Mutating an antibody Fv against a bacterial DUF4258 domain-containing protein

The starting design is an antibody Fv whose heavy chain (HC) and light chain (LC) sit across a helix and neighbouring strands of the target, a bacterial DUF4258 domain-containing protein.

Starting design: VH: EVQLVESGGGLVKPGGSLRLSCAASGYSSEYYAIHWVRQAPGKGLEWIGYITNNGGYFHYNEKFKTRFTISVDKAKNSAYLQMNSLRAEDTAVYYCTRESNSIDSLAYWGQGTLVTVSS VL: DIQMTQSPSSLSASVGDRVTITCRASEDIYGSLAWYQQKPGKVPKLLIYDASTLVTGVPSRFSGTGSGTDYTLTISSLQPEDVATYFCQQDYRTNYTFGQGTKLEIK

Target: MTRIIYTVHAKERMAVRGITDQMVHEALEVPDERGIGYGSRTLAYRRFAQGRIKVVYVEEKEQIVVITVMWED

This is the structural model for those sequences.
């Protein structure tokens, strides 16, 4: 299992937007879409009853660093 | 549409206090943050801090932490900037701003309110 | 705090010119960079977020590029209405610092 690290920024955005750790975990493990972001960023999308989230992360050798999380619309 | 309106600016003497208000309206999600940003005349933008609309989370630029306090009144959908021990260098236009649910950056800006600190 | 350094501080160009403005962060900000436009006498307006994504309604002559610590705003063909001061801002972590600004004028 790859280690998931949250930046302080990501945790702040999750708190502000009402997005839980479990939602992020599910989006990273079973996304309904993946994408390539600008630069080194990777995108994972997952739909929930409340809407679709976008997880922005960077893959490193032994960990995933979550940069931010937001609602897609 | 999201609208932000600042008020409470004016002339104040050094050492004085002033409270700015930011009234938010329009359609928005349940959770968002209100930021304060200032701009001295002819100068750049300076981030002051934010507070969430429910007051549960906040951060300050350390430069202002001892003299400025950000607060929120959820019932009035308003945020406030309390400024104490004002100095001449605090003279600026003060903006309230906010991000959107899908954009991390400051997507919405008010018109600004001018604070002048002068003897 | 993450320092944001813009270059140049001011710039004069002719209509139709390609204009570039750079922004350097003192540490990696992972593309968490915004560009704002402030026309004379107006409030700031968000142009670009996440380094390269244009806000809806922003003319396509504006673009953003960069990664790591080095980011660039480009205007492919300068128009008279682009006279403004441009600011970058990192929103990676608090304090969410702005660059000092770049004043763009028409020759």
């Amino acid at each position: 299992m790859t280690r998931i690290i949250y930046t302080v920024h990501a945790k702040e955005r999750m708190a502000v937007r009402g997005i839980t750790d479990q939602m992020v975990h599910e989006a990273l493990e079973v996304p309904d879409e993946r994408g390539i972001g600008y630069g080194s960023r990777t995108l994972a999308y997952r739909r929930f009853a409340q809407g679709r989230i976008k997880v922005v992360y960077v893959e490193e050798k032994e960990q995933i660093v979550v940069i931010t999380v937001m609602w897609e619309d | 549409e999201v609208q932000l309106v600042e008020s409470g600016g004016g002339l104040v003497k050094p050492g004085g206090s002033l409270r700015l208000s930011c009234a938010a309206s329009g359609y928005s999600s349940e959770y968002y943050a209100i930021h304060w940003v200032r701009q001295a005349p002819g100068k750049g933008l300076e981030w002051i801090g934010y507070i969430t609309n429910n007051g549960g989370y906040f951060h300050y630029n350390e430069k202002f932490k001892t003299r400025f306090t950000i607060s929120v009144d959820k019932a009035k959908n308003s945020a406030y900037l309390q400024m104490n021990s004002l100095r001449a260098e605090d003279t600026a236009v003060y903006y309230c701003t906010r991000e959107s649910n899908s954009i991390d950056s400051l997507a919405y800006w008010g018109q600004g309110t001018l604070v002048t600190v002068s003897s | 705090d993450i320092q944001m350094t813009q270059s140049p501080s001011s710039l004069s160009a002719s209509v139709g010119d390609r204009v570039t403005i750079t922004c350097r962060a003192s540490e990696d900000i992972y593309g968490s960079l915004a560009w704002y436009q402030q026309k004379p006498g107006k409030v700031p307006k968000l142009l670009i977020y996440d380094a390269s994504t244009l806000v809806t309604g922003v003319p396509s002559r504006f673009s953003g590029t960069g990664s790591g610590t080095d980011y660039t705003l480009t205007i492919s063909s300068l128009q008279p209405e682009d006279v403004a001061t441009y600011f970058c801002q990192q929103d990676y972590r608090t304090n969410y610092t702005f660059g000092q600004g770049t004043k763009l004028e028409i020759k």

Binder residues are marked HC or LC, and unmarked residues belong to the target. Numbering is sequential along each chain. All structures and changes in binding are computed, not measured.

The HC covers Glu12, Arg13, Val16 and Arg17 on the helix, meeting the arginines with HC Glu99 and HC Asp104. The LC reaches His9 and the strand residues Tyr38, Arg41, Val58 and Ile67. Each candidate is made from the template, the best design so far.

1. HC Asn101Gln lengthens a CDR-H3 residue that makes a backbone hydrogen bond to Arg17. Introducing it leaves predicted affinity about unchanged, so it is not kept. Glutamine retains that bond and adds packing and hydrogen bonds with Trp71, without evident benefit.

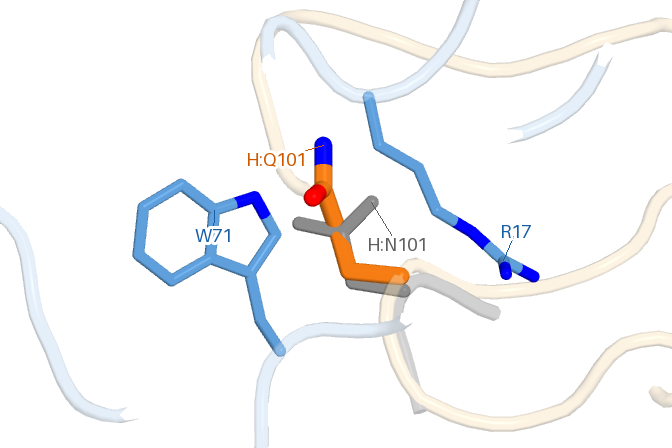
HC Asn101Gln beside Arg17 and Trp71, with the old side chain gray, the new one orange and target residues blue. These views use one predicted model apiece and draw its polar contacts as dashes; the text counts only contacts that most of the models share.

2. HC Tyr31Asn replaces a CDR-H1 ring lying against Val16 and Arg17, while LC Arg93Asp reverses a CDR-L3 charge that grazes His9. Following both mutations, predicted binding is greatly enhanced, and this becomes the template. HC Asn31 still meets Val16, LC Asp93 makes a backbone hydrogen bond to His9, and HC Glu99 gains a salt bridge to Arg17. Added negative charge may suit this arginine-rich site, but this candidate cannot separate the two mutations.

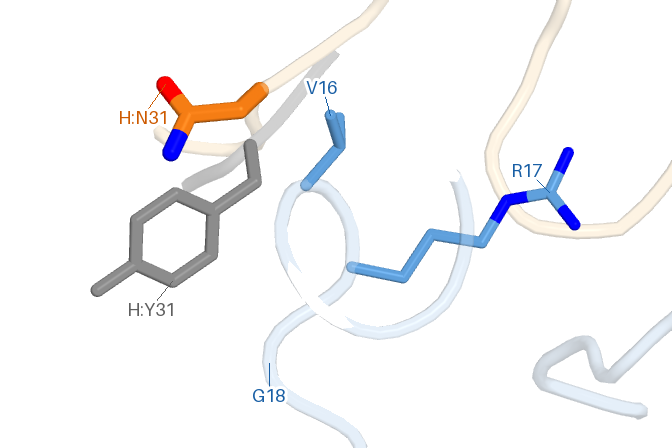
HC Tyr31Asn with Val16, Arg17 and Gly18.

3. HC Asp104Trp replaces the CDR-H3 partner of Arg13, Arg17 and Thr68, and LC Asp91Leu alters a CDR-L3 residue with backbone hydrogen bonds to His9 and Arg13. If the binder acquires both, the complex is predicted to be far less stable. No reliable pose emerges; losing two acids beside the arginines is a plausible cause.

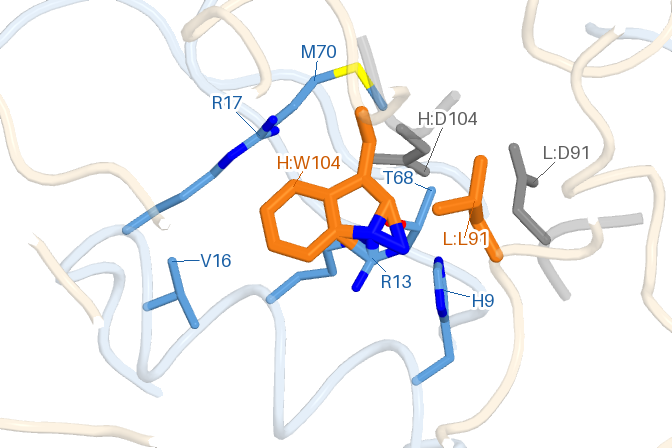
HC Asp104Trp and LC Asp91Leu with His9, Arg13, Arg17 and Thr68.

4. HC Tyr57Leu removes a CDR-H2 ring covering Glu12, Ala15 and Val16, and LC Ser32Ile replaces a CDR-L1 hydrogen-bond partner of Arg41. With these, modelled binding comes out much weaker than for the template. Leucine only brushes the helix, and isoleucine trades the hydrogen bond for packing against His9 and Ile67. Either loss could matter.

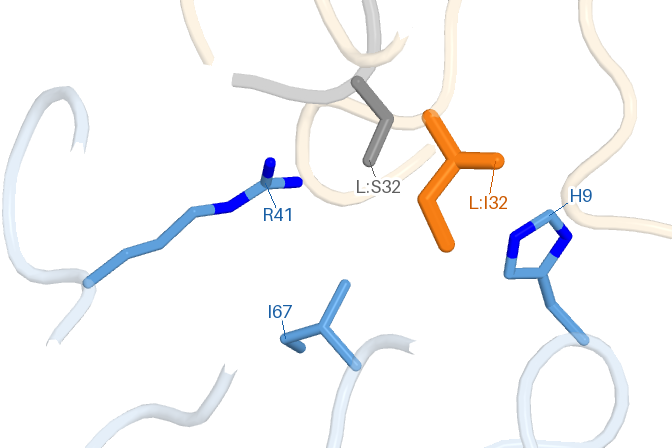
LC Ser32Ile with His9, Arg41 and Ile67.

5. HC Tyr32Ile changes a CDR-H1 residue at the fringe of Val16, and LC Ser32Thr adds a methyl group beside the hydroxyl bonded to Arg41. After both, the binder shows a large loss in predicted affinity. Both positions keep their contacts, so the cause may be indirect: HC Glu99 switches from Arg17 to Arg13, and HC Asn101 lets go of Trp71.

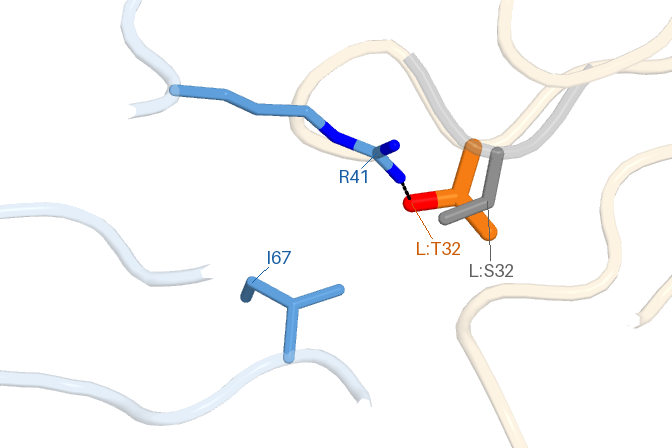
LC Ser32Thr with Arg41 and Ile67.

6. LC Gly31Leu adds a side chain where CDR-L1 passes lightly over Arg41. Introducing it sharply decreases predicted affinity. Leucine rests against Tyr38, Gly39 and Arg41, but bonds to His9, Arg17 and Trp71 disappear elsewhere. The added bulk may shift the whole binder.

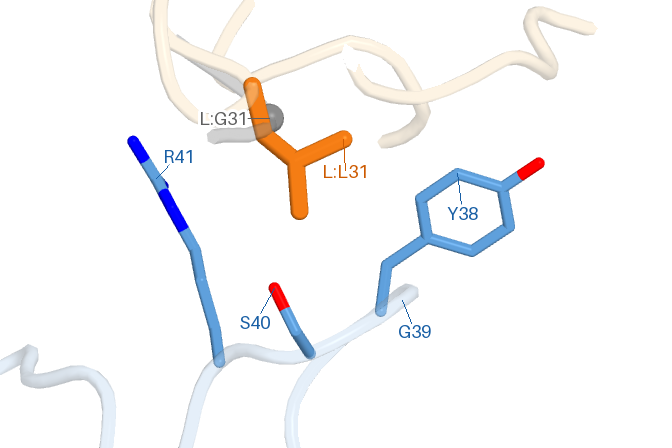
LC Gly31Leu with Tyr38, Gly39, Ser40 and Arg41.

7. HC Asn101Gln returns on the present template, where the asparagine lies against Trp71 and shares a backbone hydrogen bond with it. Following the mutation, predicted binding is essentially unaltered, and asparagine stays. Glutamine keeps both contacts, adds another bond to Trp71 and reaches Arg17. The cost of ordering a longer side chain may offset these gains.

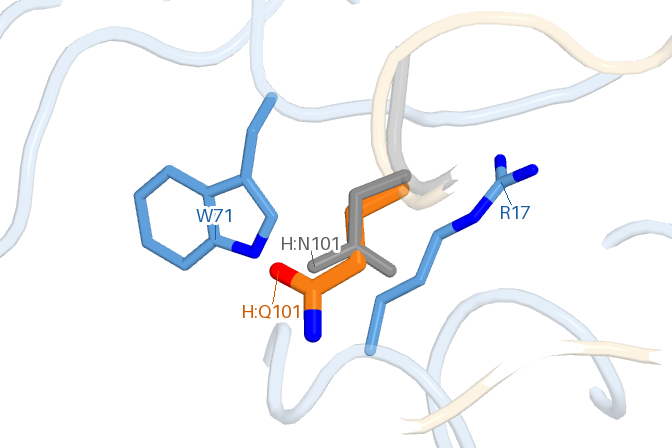
HC Asn101Gln with Arg17 and Trp71.

8. HC Tyr32Asp replaces the ring that skims Val16, and LC Ser32Asn replaces the serine bonded to Arg41. Assuming the binder acquires both, the complex is expected to be much less stable. The binder cannot be placed with confidence, so no contacts explain the result.

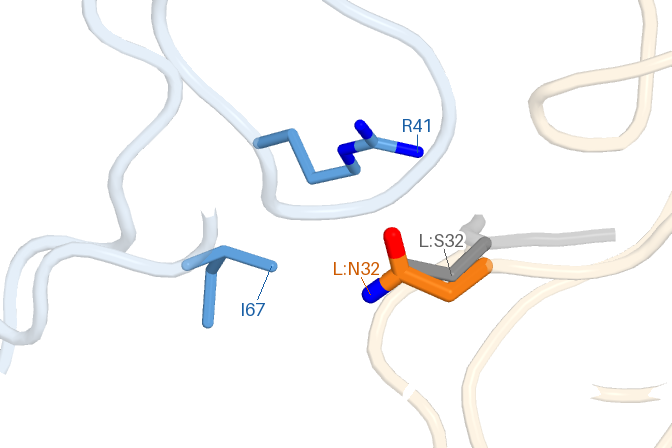
LC Ser32Asn with Arg41 and Ile67.

9. LC Tyr92Trp enlarges a CDR-L3 residue that sits against Thr7 and Ile67 and makes a backbone hydrogen bond to His9. With it, computed binding comes out far weaker. Tryptophan keeps only Ile67, and LC Tyr30 loses its packing against Val58 and Ile67, suggesting that the larger ring crowds its neighbour.

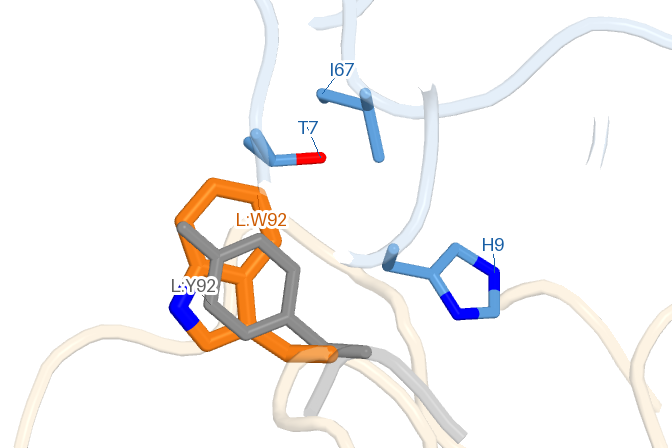
LC Tyr92Trp with Thr7, His9 and Ile67.

10. HC Asn31Tyr restores the original ring beside Val16, while LC Asp50Trp removes the CDR-L2 acid paired with Arg41. After both, predicted affinity falls steeply relative to the template. The pose is uncertain. Since HC Tyr31 is accommodated in the starting design, suspicion falls on exchanging a salt bridge for bulk, though that change is not isolated.

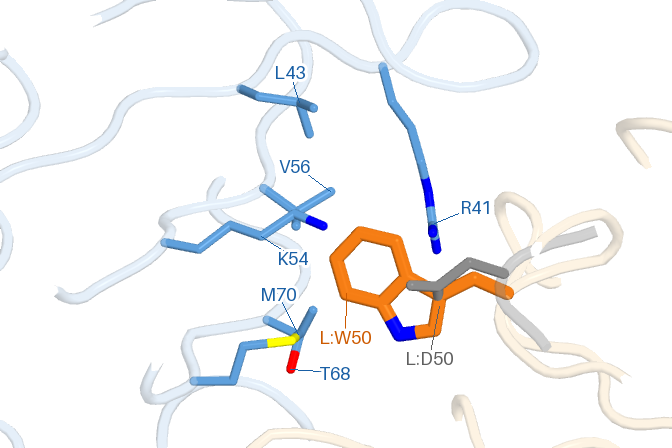
LC Asp50Trp with Arg41, Lys54 and nearby target residues.

11. LC Ser52Thr alters a CDR-L2 contact with Tyr38, and LC Tyr96Leu replaces a CDR-L3 residue that touches His9 and hydrogen-bonds to Arg13. Introducing the pair greatly decreases predicted affinity. Threonine still meets Tyr38, but leucine finds no lasting partner, and two HC contacts with Glu12 lapse. The missing tyrosine seems the likelier cause, though either mutation may contribute.

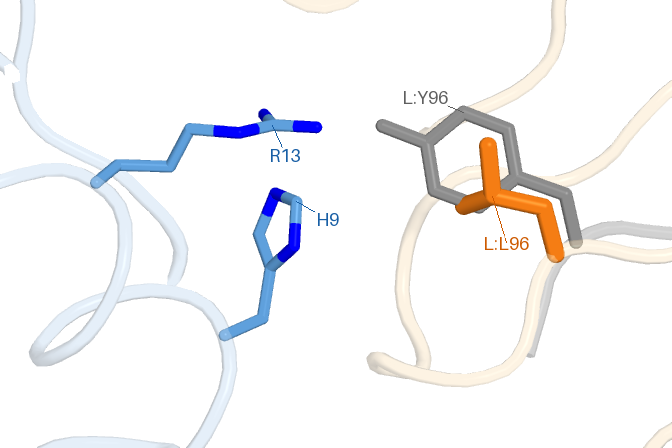
LC Tyr96Leu with His9 and Arg13.

12. LC Asp91Ile replaces the acid whose backbone bonds to His9 and Arg13. Following this single mutation, predicted binding is strongly reduced. Only the His9 bond remains, and the salt bridges rearrange, with HC Glu99 leaving Arg17 and HC Asp104 leaving Arg13. A hydrophobic residue probably disturbs this polar network, which also fits the leucine of candidate 3.

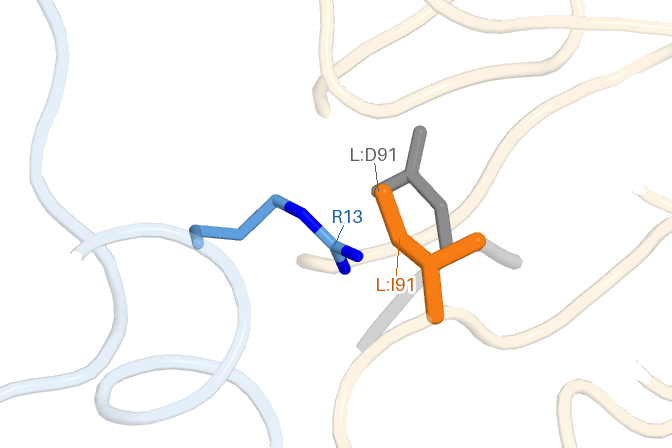
LC Asp91Ile with Arg13.

13. HC Tyr57Phe takes the hydroxyl off the ring over Glu12, Ala15 and Val16, and HC Asp104Trp replaces the acid bridging Arg13 and Arg17. If the binder acquires both, the complex is predicted to be less stable. Phenylalanine preserves the packing, while tryptophan lies against both arginines and Met70 and still bonds to Thr68. That new packing probably fails to repay the lost salt bridges.

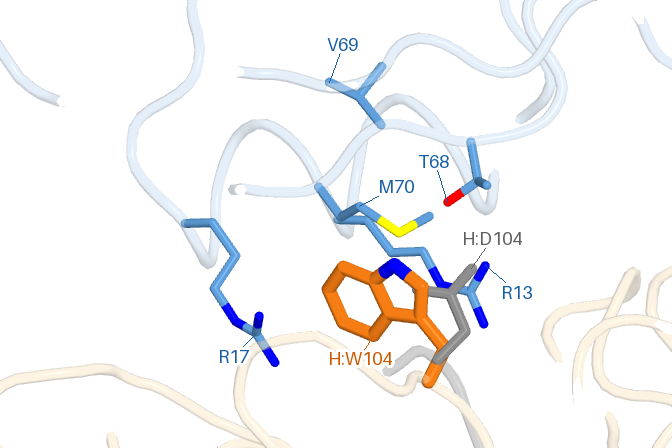
HC Asp104Trp with Arg13, Arg17, Thr68 and Met70.

14. HC Ser102Asn changes a CDR-H3 residue in faint contact with Met70 and Trp71, and LC Tyr30Asp replaces a CDR-L1 ring resting on Val58 and Ile67. With these, modelled binding comes out much weaker. There is no dependable pose to inspect, but a charge would plausibly suit that hydrophobic patch poorly.

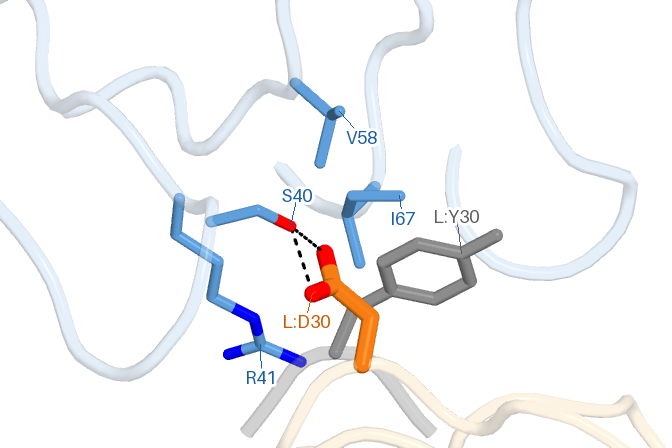
LC Tyr30Asp with Ser40, Arg41, Val58 and Ile67.

15. LC Asp93Arg undoes one mutation of candidate 2, at the residue with a backbone bond to His9. After it, the binder shows a large loss in predicted affinity. Arginine merely grazes Val8 and His9, and HC Glu99 loses Arg17. This reversal isolates LC Asp93 as important to the earlier gain, perhaps through its charge.

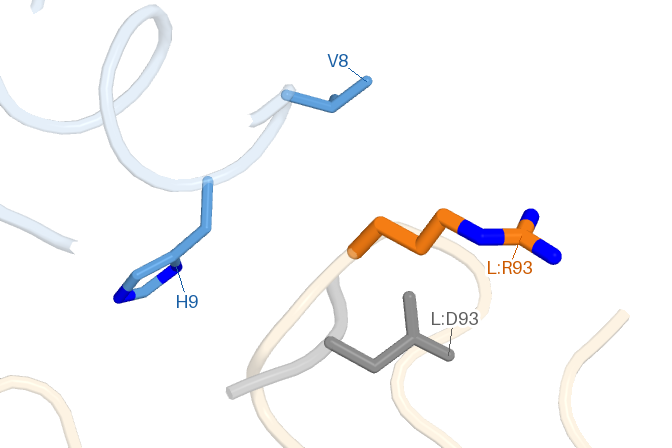
LC Asp93Arg with Val8 and His9.

16. HC Asn54Arg lengthens a CDR-H2 residue that has no persistent target contact. Introducing it increases predicted affinity, and this becomes the template. Arginine reaches Val16, while Arg13 gains HC Tyr50 and HC Glu99 as partners and loses HC Asp104. The new residue forms no salt bridge, so reach may matter more than charge.

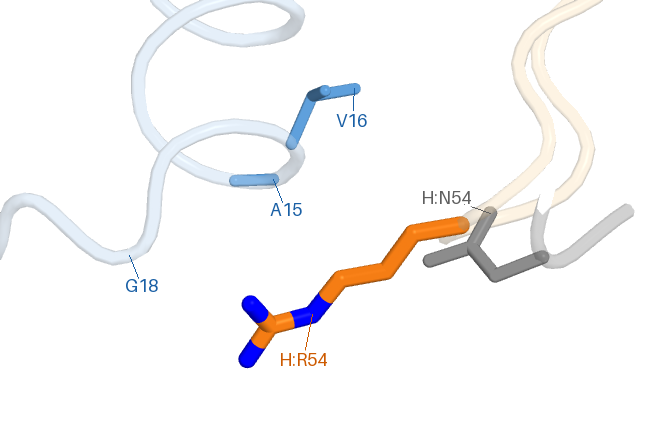
HC Asn54Arg with Ala15, Val16 and Gly18.

17. HC Glu99Asp shortens the CDR-H3 acid bridging Arg13 and Arg17, and LC Tyr30Arg replaces the ring on Val58. Following both, predicted binding is reduced, and the template stays. LC Arg30 pairs with Glu60 and touches Ile67, but HC Asp99 makes neither salt bridge. The shorter acid's lost reach may outweigh the new pairing.

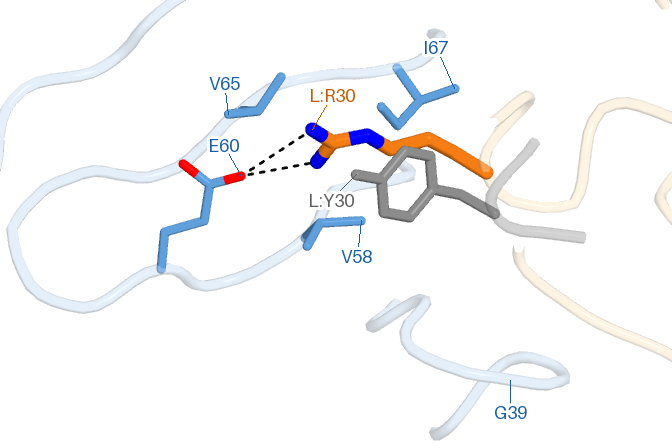
LC Tyr30Arg with Val58, Glu60 and Ile67.

The best design is candidate 16, carrying HC Tyr31Asn, HC Asn54Arg and LC Arg93Asp. It is predicted to bind far better than the start, with a confidently modelled interface.

Final design: VH: EVQLVESGGGLVKPGGSLRLSCAASGYSSENYAIHWVRQAPGKGLEWIGYITNRGGYFHYNEKFKTRFTISVDKAKNSAYLQMNSLRAEDTAVYYCTRESNSIDSLAYWGQGTLVTVSS VL: DIQMTQSPSSLSASVGDRVTITCRASEDIYGSLAWYQQKPGKVPKLLIYDASTLVTGVPSRFSGTGSGTDYTLTISSLQPEDVATYFCQQDYDTNYTFGQGTKLEIK

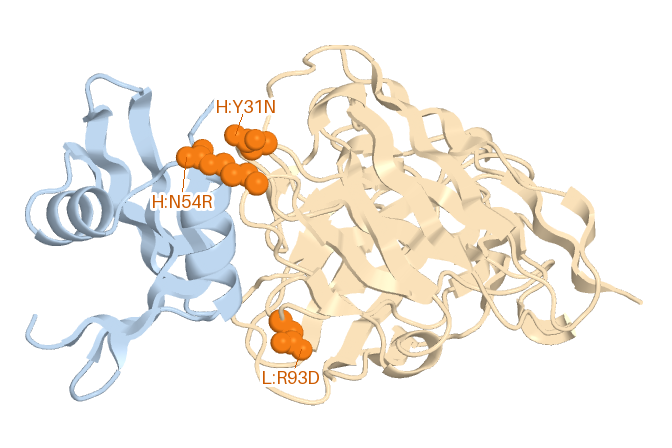
The final complex, with the target pale blue, the binder pale orange and side chains that differ from the start as orange spheres.

The predictions favor acids facing this target's basic residues: a full-length glutamate at HC 99 for Arg13 and Arg17, HC Asp104 for Arg17, and LC Asp50 for Arg41 and Lys54. Single mutations also support aspartate at LC 91 and LC 93, although neither is a prominent direct contact in the final complex.

Around these charges, they favor tyrosines at HC 50, HC 57 and LC 96 along the helix, and at LC 30 and LC 92 over Val58 and Ile67. Val16 is covered by HC Asn31, HC Thr52 and a long side chain at HC 54, while either amide serves at HC 101 beside Trp71. Near Arg41, they favor keeping LC Gly31 and LC Ser32 small.

They disfavor hydrophobic replacements for the acids, extra bulk at LC 31 or LC 92, and a positive charge at LC 93. Preferences drawn from paired mutations are less certain, and a new contact is worth little if it displaces others across the interface.